# A nanobody interface on Sphingobacterium L-rhamnose mutarotase

A binder for this site on L-rhamnose mutarotase from Sphingobacterium faces a mixed chemical problem: phenylalanine rings and aliphatic side chains sit among glutamates, lysines and a histidine. It has to cover the nonpolar groups without stripping water from charges it cannot pair.

Target sequence: MDIITRKIGNVQKQHHQIVKRYCLILDLIDEKHLINEYISAHSEKNHWKEIRRGLREIGILEMEIYVYGNRLVMIVETGLDFDWEVAFSKLETLPRQVEWETKMSFFQRTKGERPDEKWLMMDRIFHLYDSEAL

Starting nanobody (VHH), numbered sequentially along the chain: QVQLQESGGGLVQPGGSLRLSCAASGSVTDDMMMGWYRQPPGKQREWVATILGDGTTYYADSVKGRFAISRDNAKNTVYLQMNDLKPEDTAVYYCNARDPDVDSWGQGTQVTVSS

Predicted complex (target, then binder):
């Protein structure tokens, strides 16, 4: 494992609208093999196609999950009129979403609760542009 | 709390088989994650196998194809079938039960693989 890591960004999809960004955290059970299985389940090879389809159907424009140690950070982008609670309630009715959440809950340090209850919203403490520059 | 009791350990010849059992009692639920770990002589405890509440299983590379974890939720019991045992499998084997509020361990059962 290298101590010095190059800073390499992730290419982002461009959205032709003003977006809101949500940043949330969730801890995994702090066991290396469980963390590795969680990461593997989210890979393009292993991810369930129904999950991506459902997320896009409820109006999510972008979703990324990052991991450091056992902590996840989830970045979500939506349009300005997106209502989180309404959208995620609809998500529960879509194919395989509850099944996926139940399976993911085995790896998480939170109870197998609804997605909007286990991911915690982070505060943004710095923004490069002030309100007048937007 | 959850209490765990392992059984089924013993002395076995290389190439032999053993089946370990782990009986769970107390506030155990069917959706708990159950697992087996082992501590070889003079070494740190290492992960062996995990079974999720939905029956999905995972194995350490060193035991894949030789060991099988299973559970009987009606009996709150988890098993580890160990086949083609090798001297390096010699260890105390521990059962673990886990969910967000629980992380319980048994007292262990000795497995010795020796000619």
């Amino acid at each position: 494992m290298d101590i010095i890591t190059r800073k390499i960004g992730n290419v982002q999809k461009q959205h032709h609208q003003i977006v809101k960004r949500y940043c949330l955290i969730l801890d995994l059970i702090d066991e290396k093999h469980l963390i590795n299985e969680y990461i593997s389940a989210h890979s393009e090879k292993n991810h369930w196609k129904e999950i991506r389809r459902g997320l896009r159907e409820i109006g999510i424009l972008e979703m990324e999950i990052y991991v450091y140690g056992n902590r996840l950070v989830m970045i979500v982008e939506t349009g300005l009129d997106f209502d989180w609670e309404v959208a995620f309630s609809k998500l529960e009715t879509l194919p395989r979403q509850v099944e996926w959440e139940t399976k993911m809950s085995f790896f998480q340090r939170t109870k197998g609760e609804r997605p909007d209850e286990k991911w915690l919203m982070m505060d943004r403490i710095f923004h490069l542009y002030d309100s007048e520059a937007l | 709390q959850v209490q765990l009791q392992e059984s089924g350990g013993g002395l076995v010849q290389p190439g032999g088989s053993l089946r370990l059992s782990c009986a769970a009692s107390g506030s155990v639920t069917d959706d708990m994650m159950m697992g087996w770990y082992r501590q070889p002589p003079g070494k740190q405890r290492e992960w062996v196998a995990t079974i999720l509440g939905d029956g999905t299983t995972y194995y350490a590379d060193s035991v894949k194809g030789r060991f099988a974890i299973s559970r009987d939720n009606a009996k709150n019991t988890v098993y580890l079938q160990m086949n083609d045992l090798k001297p390096e499998d010699t260890a105390v084997y521990y059962c673990n039960a886990r969910d967000p509020d629980v992380d319980s361990w048994g007292q262990g059962t000795q497995v010795t693989v020796s000619s």

All structures here are computed, and each mutation's effect is inferred from a predicted interface rather than measured. Mutations always refer to the binder, and target residues are labelled as such.

In the starting model, binder M33 in CDR1 rests against target L34 and F106, while framework Y37 and W47 meet target H33. CDR2 spans the helical part of the site, from target H33 and E37 to K103, F106 and F107. CDR3 reaches the target loops at I29, E31, T110 and K111.

## CDR2 and the target phenylalanines

If this binder is edited by L52V and Y58T, both in CDR2, it is predicted to bind much less strongly. Binder L52 lies against target F106 and F107, and binder Y58 against target E37 and F107. The shorter replacements may leave the rings poorly covered, but the mutant has no reliable placement, and the two effects cannot be separated.

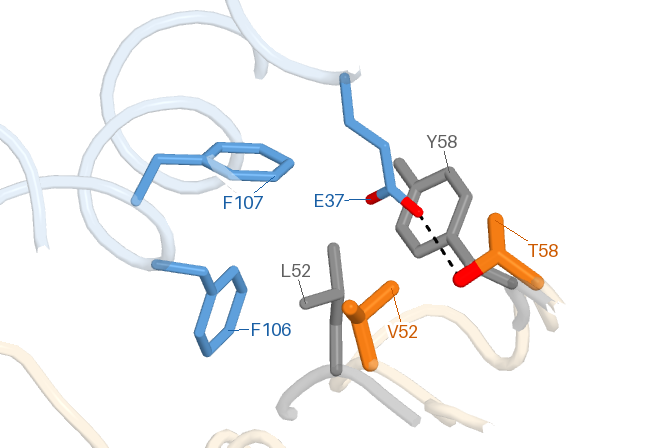
L52V and Y58T near target E37, F106 and F107, with old side chains gray, new ones orange and target residues blue. Here and below, any dashes link polar atoms that lie close in one sampled model; only those that persist from model to model count as bonds in the text.

Applied alone, L52Y is predicted to be strongly detrimental to binding. Tyrosine might seem a natural partner for target F106 and F107, yet the model no longer docks the binder with confidence. A larger, rigid ring with a polar tip plausibly fits this space less well than leucine.

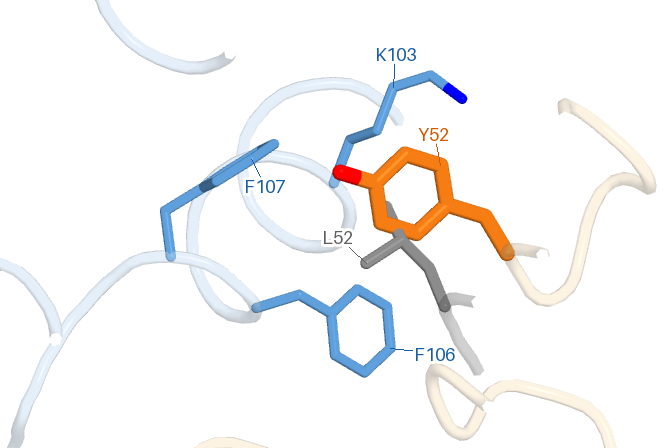
L52Y beside target K103, F106 and F107.

## CDR3 and the target loops

The binder bearing D99G in CDR3 is predicted to outperform the starting design, and becomes the running best. Neither aspartate nor glycine makes steady contact with the target. Elsewhere, binder T50 loses its hydrogen bond to target H33, and binder D54 its packing against target F106, so the contacts do not explain the gain. Removing a charge or freeing the loop's backbone may help.

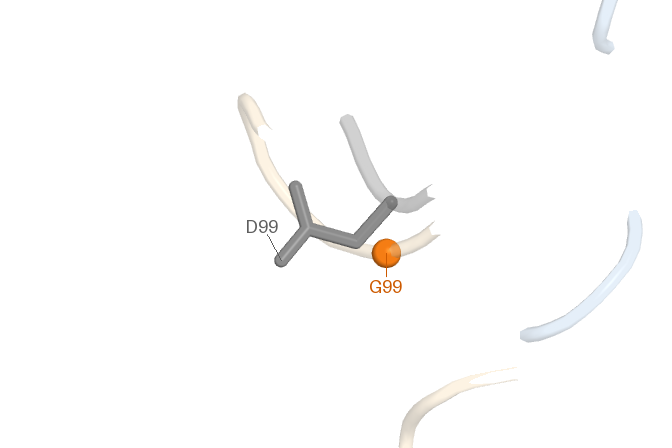
D99G, with no target residue close enough to be drawn.

With R98L added to the running best, binding is expected to be much weaker. Binder R98 in CDR3 leans on target I29 and forms a salt bridge with target E31. Leucine offers a nonpolar surface but no charge, and no dependable complex emerges, suggesting that the ion pair or arginine's reach matters.

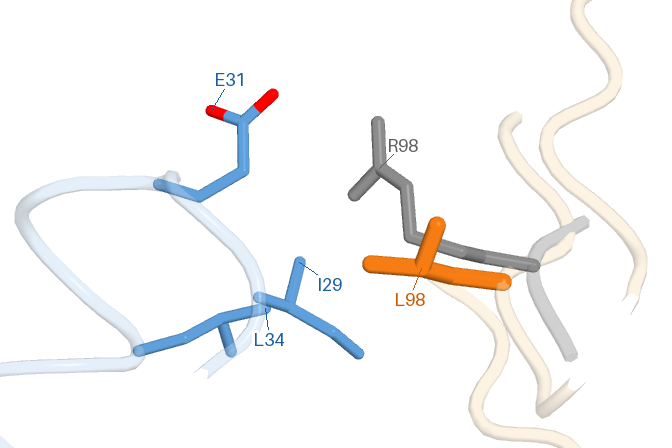
R98L near target I29, E31 and L34.

Pairing G53E in CDR2 with R98G is predicted to harm binding severely. Binder G53 only grazes target F106, and glutamate would bring a charge toward that ring. Glycine at binder position 98 leaves nothing to meet target I29 or E31. Either change could account for the uncertain docking.

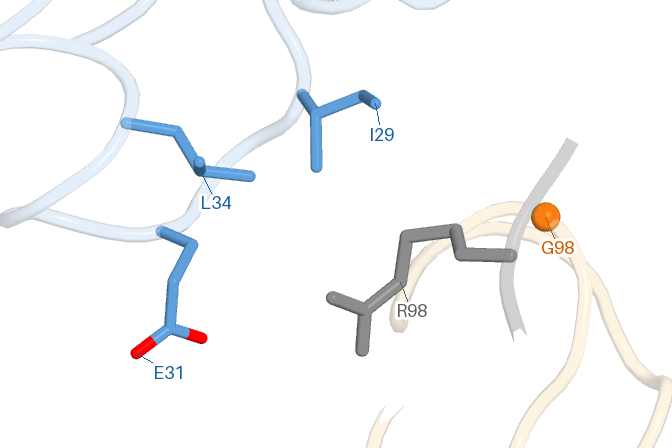
R98G near target I29, E31 and L34.

The mutant carrying M34F in CDR1 with R98F and V102P in CDR3 is predicted to fall far below the running best, and lacks a credible binding mode. Binder M34 and V102 have no steady target contacts to lose, although replacing them could alter loop shape. Phenylalanine cannot reproduce the salt bridge to target E31, a deficit shared by every replacement of binder R98.

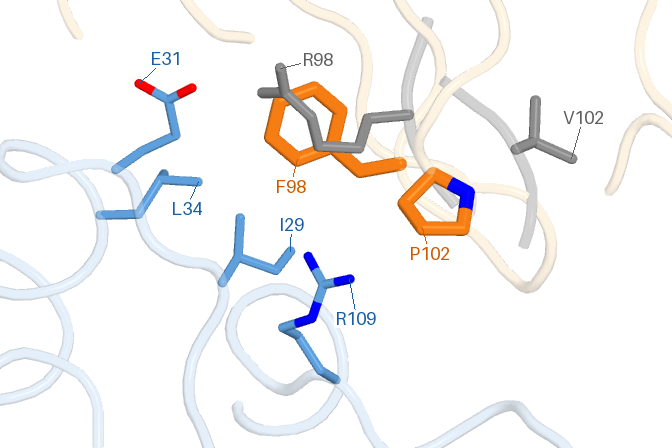
R98F and V102P near target I29, E31, L34 and R109.

## CDR1 and CDR2 along the target helices

If D30L and D31Q in CDR1 are combined with T50P in CDR2, the binder is expected to bind far less strongly. The aspartates only brush target F106, and binder T50 now just skims target H33. Such faint contacts say little about why the placement becomes unreliable. Proline could distort the strand leading into CDR2, though its effect is not isolated.

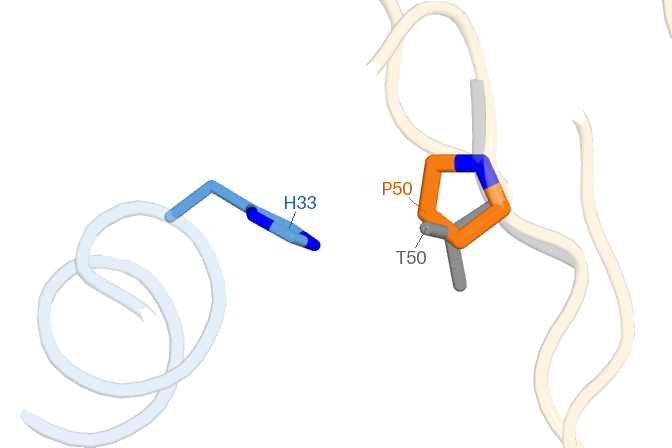
T50P near target H33, with the mutant laid onto the earlier design's pose.

Applied together, D31E in CDR1 and D54L and Y58H in CDR2 are predicted to be highly detrimental, leaving no well-defined complex. The first preserves a charge at the fringe of target F106. Leucine, however, cannot keep the salt bridge from binder D54 to target K103, and histidine offers target E37 and F107 a smaller ring than tyrosine. The loss may have several sources.

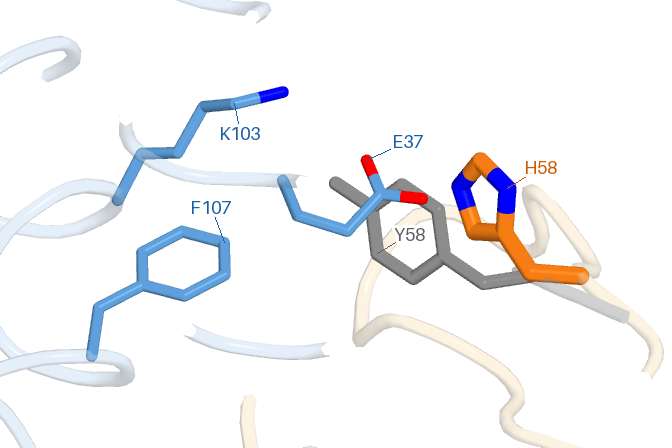
Y58H near target E37, K103 and F107.

The binder bearing G53A in CDR2 and V102E in CDR3 is predicted to underperform the running best. Alanine's methyl group settles against target F106, which glycine scarcely reaches, while binder position 102 still makes no steady contact. Binder T50 also regains its hydrogen bond to target H33, and binder R98 packs against target E31. These added contacts leave the decline unexplained.

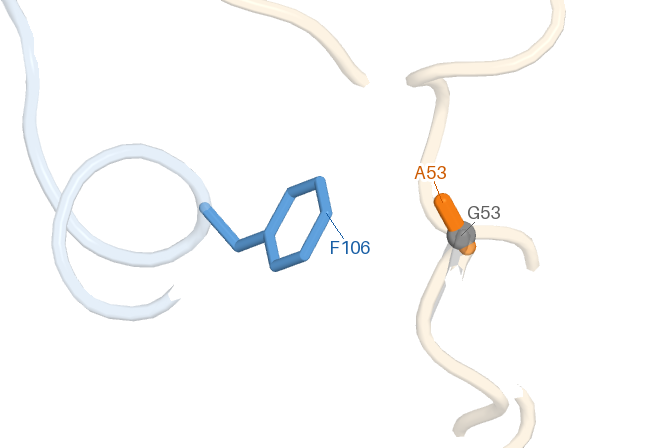
G53A beside target F106.

With L52V as its only new mutation, the binder is predicted to bind much less strongly, and cannot be placed reliably. This shows that the valine is damaging even without Y58T. It is nonpolar like leucine, but shorter and branched nearer the backbone, so target F106 and F107 appear to need a particular shape as well as hydrophobicity.

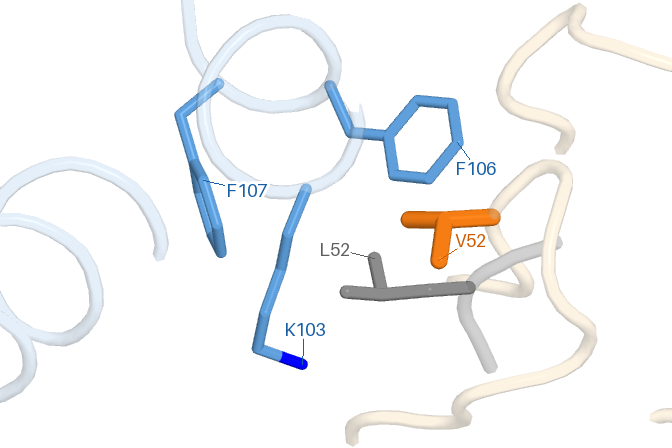
L52V beside target K103, F106 and F107.

Introducing D31Y in CDR1 with T50L and T56S in CDR2 is predicted to be detrimental. Tyrosine adds bulk at the edge of target F106, and leucine removes a hydroxyl near target H33. Serine retains the hydroxyl with which binder T56 hydrogen-bonds to target K103, but the docking is too uncertain to show whether that bond survives or which mutation is responsible.

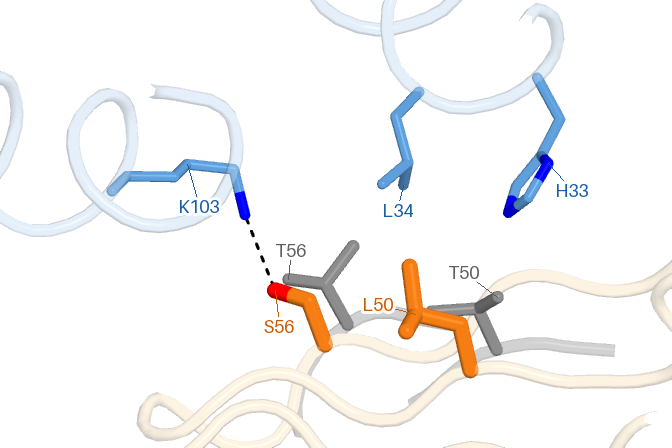
T50L and T56S near target H33, L34 and K103.

## In and around the CDR2 hairpin

The mutant carrying M34Y in CDR1 and T57I in CDR2 is predicted to outperform the running best, and both mutations are carried forward alongside D99G. Neither position contacts the target steadily, before or after. Nevertheless, binder T50 recovers its hydrogen bond to target H33, binder D54 packs against target F106, and binder R98 against target E31, while binder Y37 loses its packing with target H33. The pair may act indirectly, by adjusting how neighbouring side chains are presented.

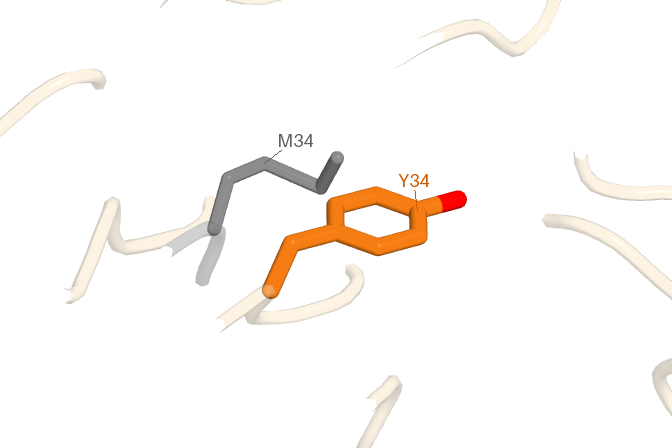
M34Y, with no target residue close enough to be drawn.

If the new running best is edited by G53A alone, it is expected to bind less strongly. Alanine again turns a glancing approach to target F106 into packing. That contact is evidently insufficient in this background, and does not itself explain the decline.

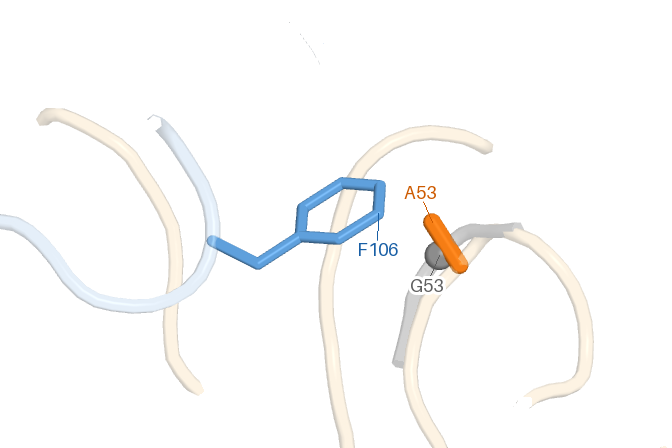
G53A next to target F106.

Applied to this binder, Y58D is predicted to be very unfavorable, with no trustworthy placement. Binder Y58 spreads its ring across target E37 and F107. Aspartate gives up that surface, as the earlier threonine and histidine do to differing degrees, and may also repel the target glutamate.

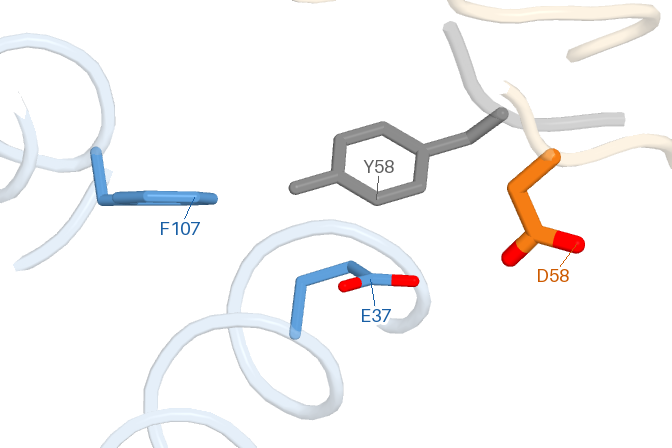
Y58D near target E37 and F107.

The binder bearing L52I and G53N in CDR2 with P100V in CDR3 is predicted to trail the running best by a wide margin. Isoleucine changes the branching where binder L52 meets target F106, and asparagine adds a polar group beside the same ring. Binder P100 has only a marginal contact with target T110 to lose. The unresolved docking fits a preference for leucine without isolating it.

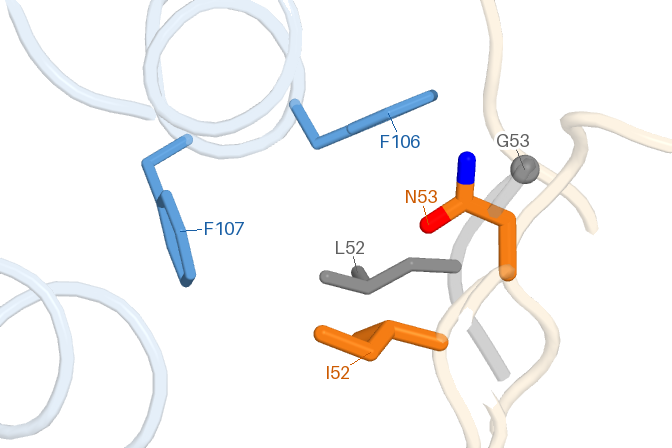
L52I and G53N beside target F106 and F107.

With T29S and D31I in CDR1 and G53A in CDR2, the binder is predicted to bind more strongly, and becomes the running best. Binder position 29 still makes no steady contact, and position 31 gives up its faint touch on target F106. Alanine packs against that ring, and binder M32 newly engages target S105 and F106. Because G53A alone is unfavorable, the CDR1 changes probably contribute, perhaps by repositioning the methionine, though neither can be credited individually.

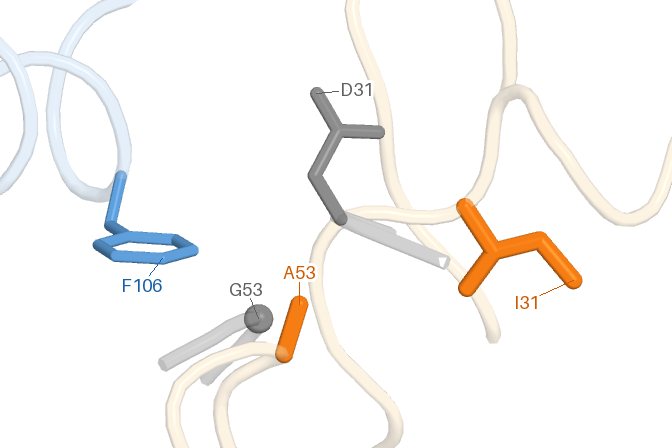
D31I and G53A near target F106.

Combining M32I and M33I in CDR1 with Y58K in CDR2 is predicted to be strongly detrimental. Binder M32 covers target S105 and F106, and binder M33 reaches target I29, L34 and F106. Isoleucines are shorter and less adaptable. Lysine could in principle pair with target E37, but sacrifices the ring against target F107. No convincing complex remains to distinguish these effects.

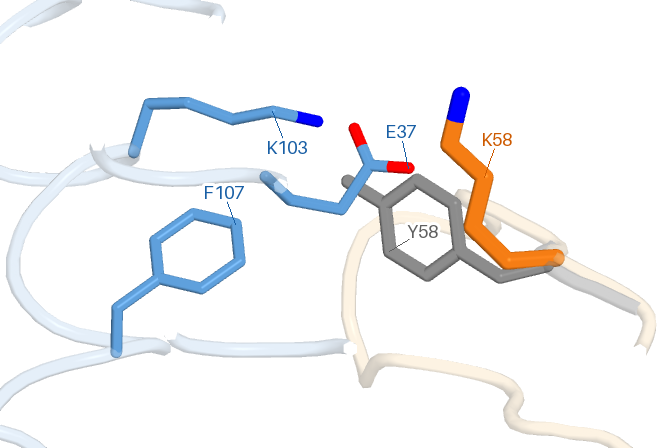
Y58K near target E37, K103 and F107, with the mutant laid onto the earlier design's pose.

The mutant carrying D54N in CDR2 is predicted to underperform the running best by far, and its position on the target is uncertain. Binder D54 forms a salt bridge with target K103 and rests against target F106. Asparagine is almost the same size but neutral, which points to the negative charge as the important feature.

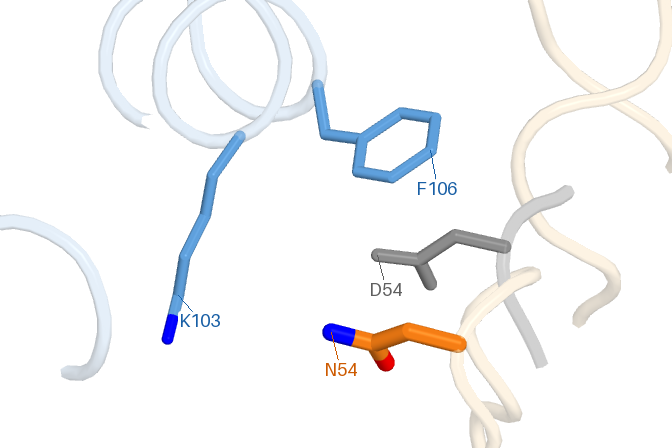
D54N beside target K103 and F106.

## The assembled interface

The best design overall carries T29S, D31I, M34Y, G53A, T57I and D99G. It is predicted to bind far better than the starting nanobody, with moderate confidence in the modelled interface.

Final sequence: QVQLQESGGGLVQPGGSLRLSCAASGSVSDIMMYGWYRQPPGKQREWVATILADGTIYYADSVKGRFAISRDNAKNTVYLQMNDLKPEDTAVYYCNARGPDVDSWGQGTQVTVSS

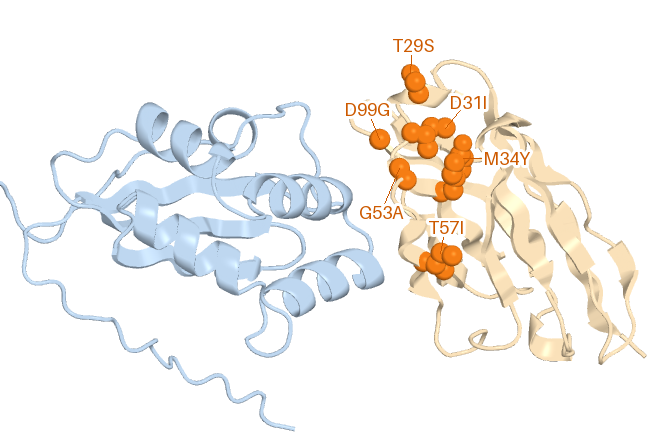
The final complex, with the target pale blue, the binder pale orange and side chains that differ from the start shown as orange spheres.

## What this target wants from a binder

The predictions favor a nonpolar cover over the target phenylalanines. Binder M32, M33, L52 and A53 gather around target F106, while binder Y58 lies across target F107 and E37. Leucine is preferred at position 52 and tyrosine at 58. Support for the methionines comes from their contacts and a combined mutant, and alanine at 53 appears in an improved design only alongside the CDR1 changes.

They also favor complementary charges: aspartate at binder position 54 for target K103, and arginine at 98 for target E31. In the final model, binder T56 and Y37 add hydrogen bonds to target K103 and E31, respectively, and binder W47 and T50 to target H33.

The changes to avoid, on these predictions, are neutralizing either binder charge, shrinking or enlarging binder L52, and replacing binder Y58 with a small acidic side chain. Gains come mostly through positions without steady target contact, so the favored approach is to preserve the main contacting side chains and vary their neighbours.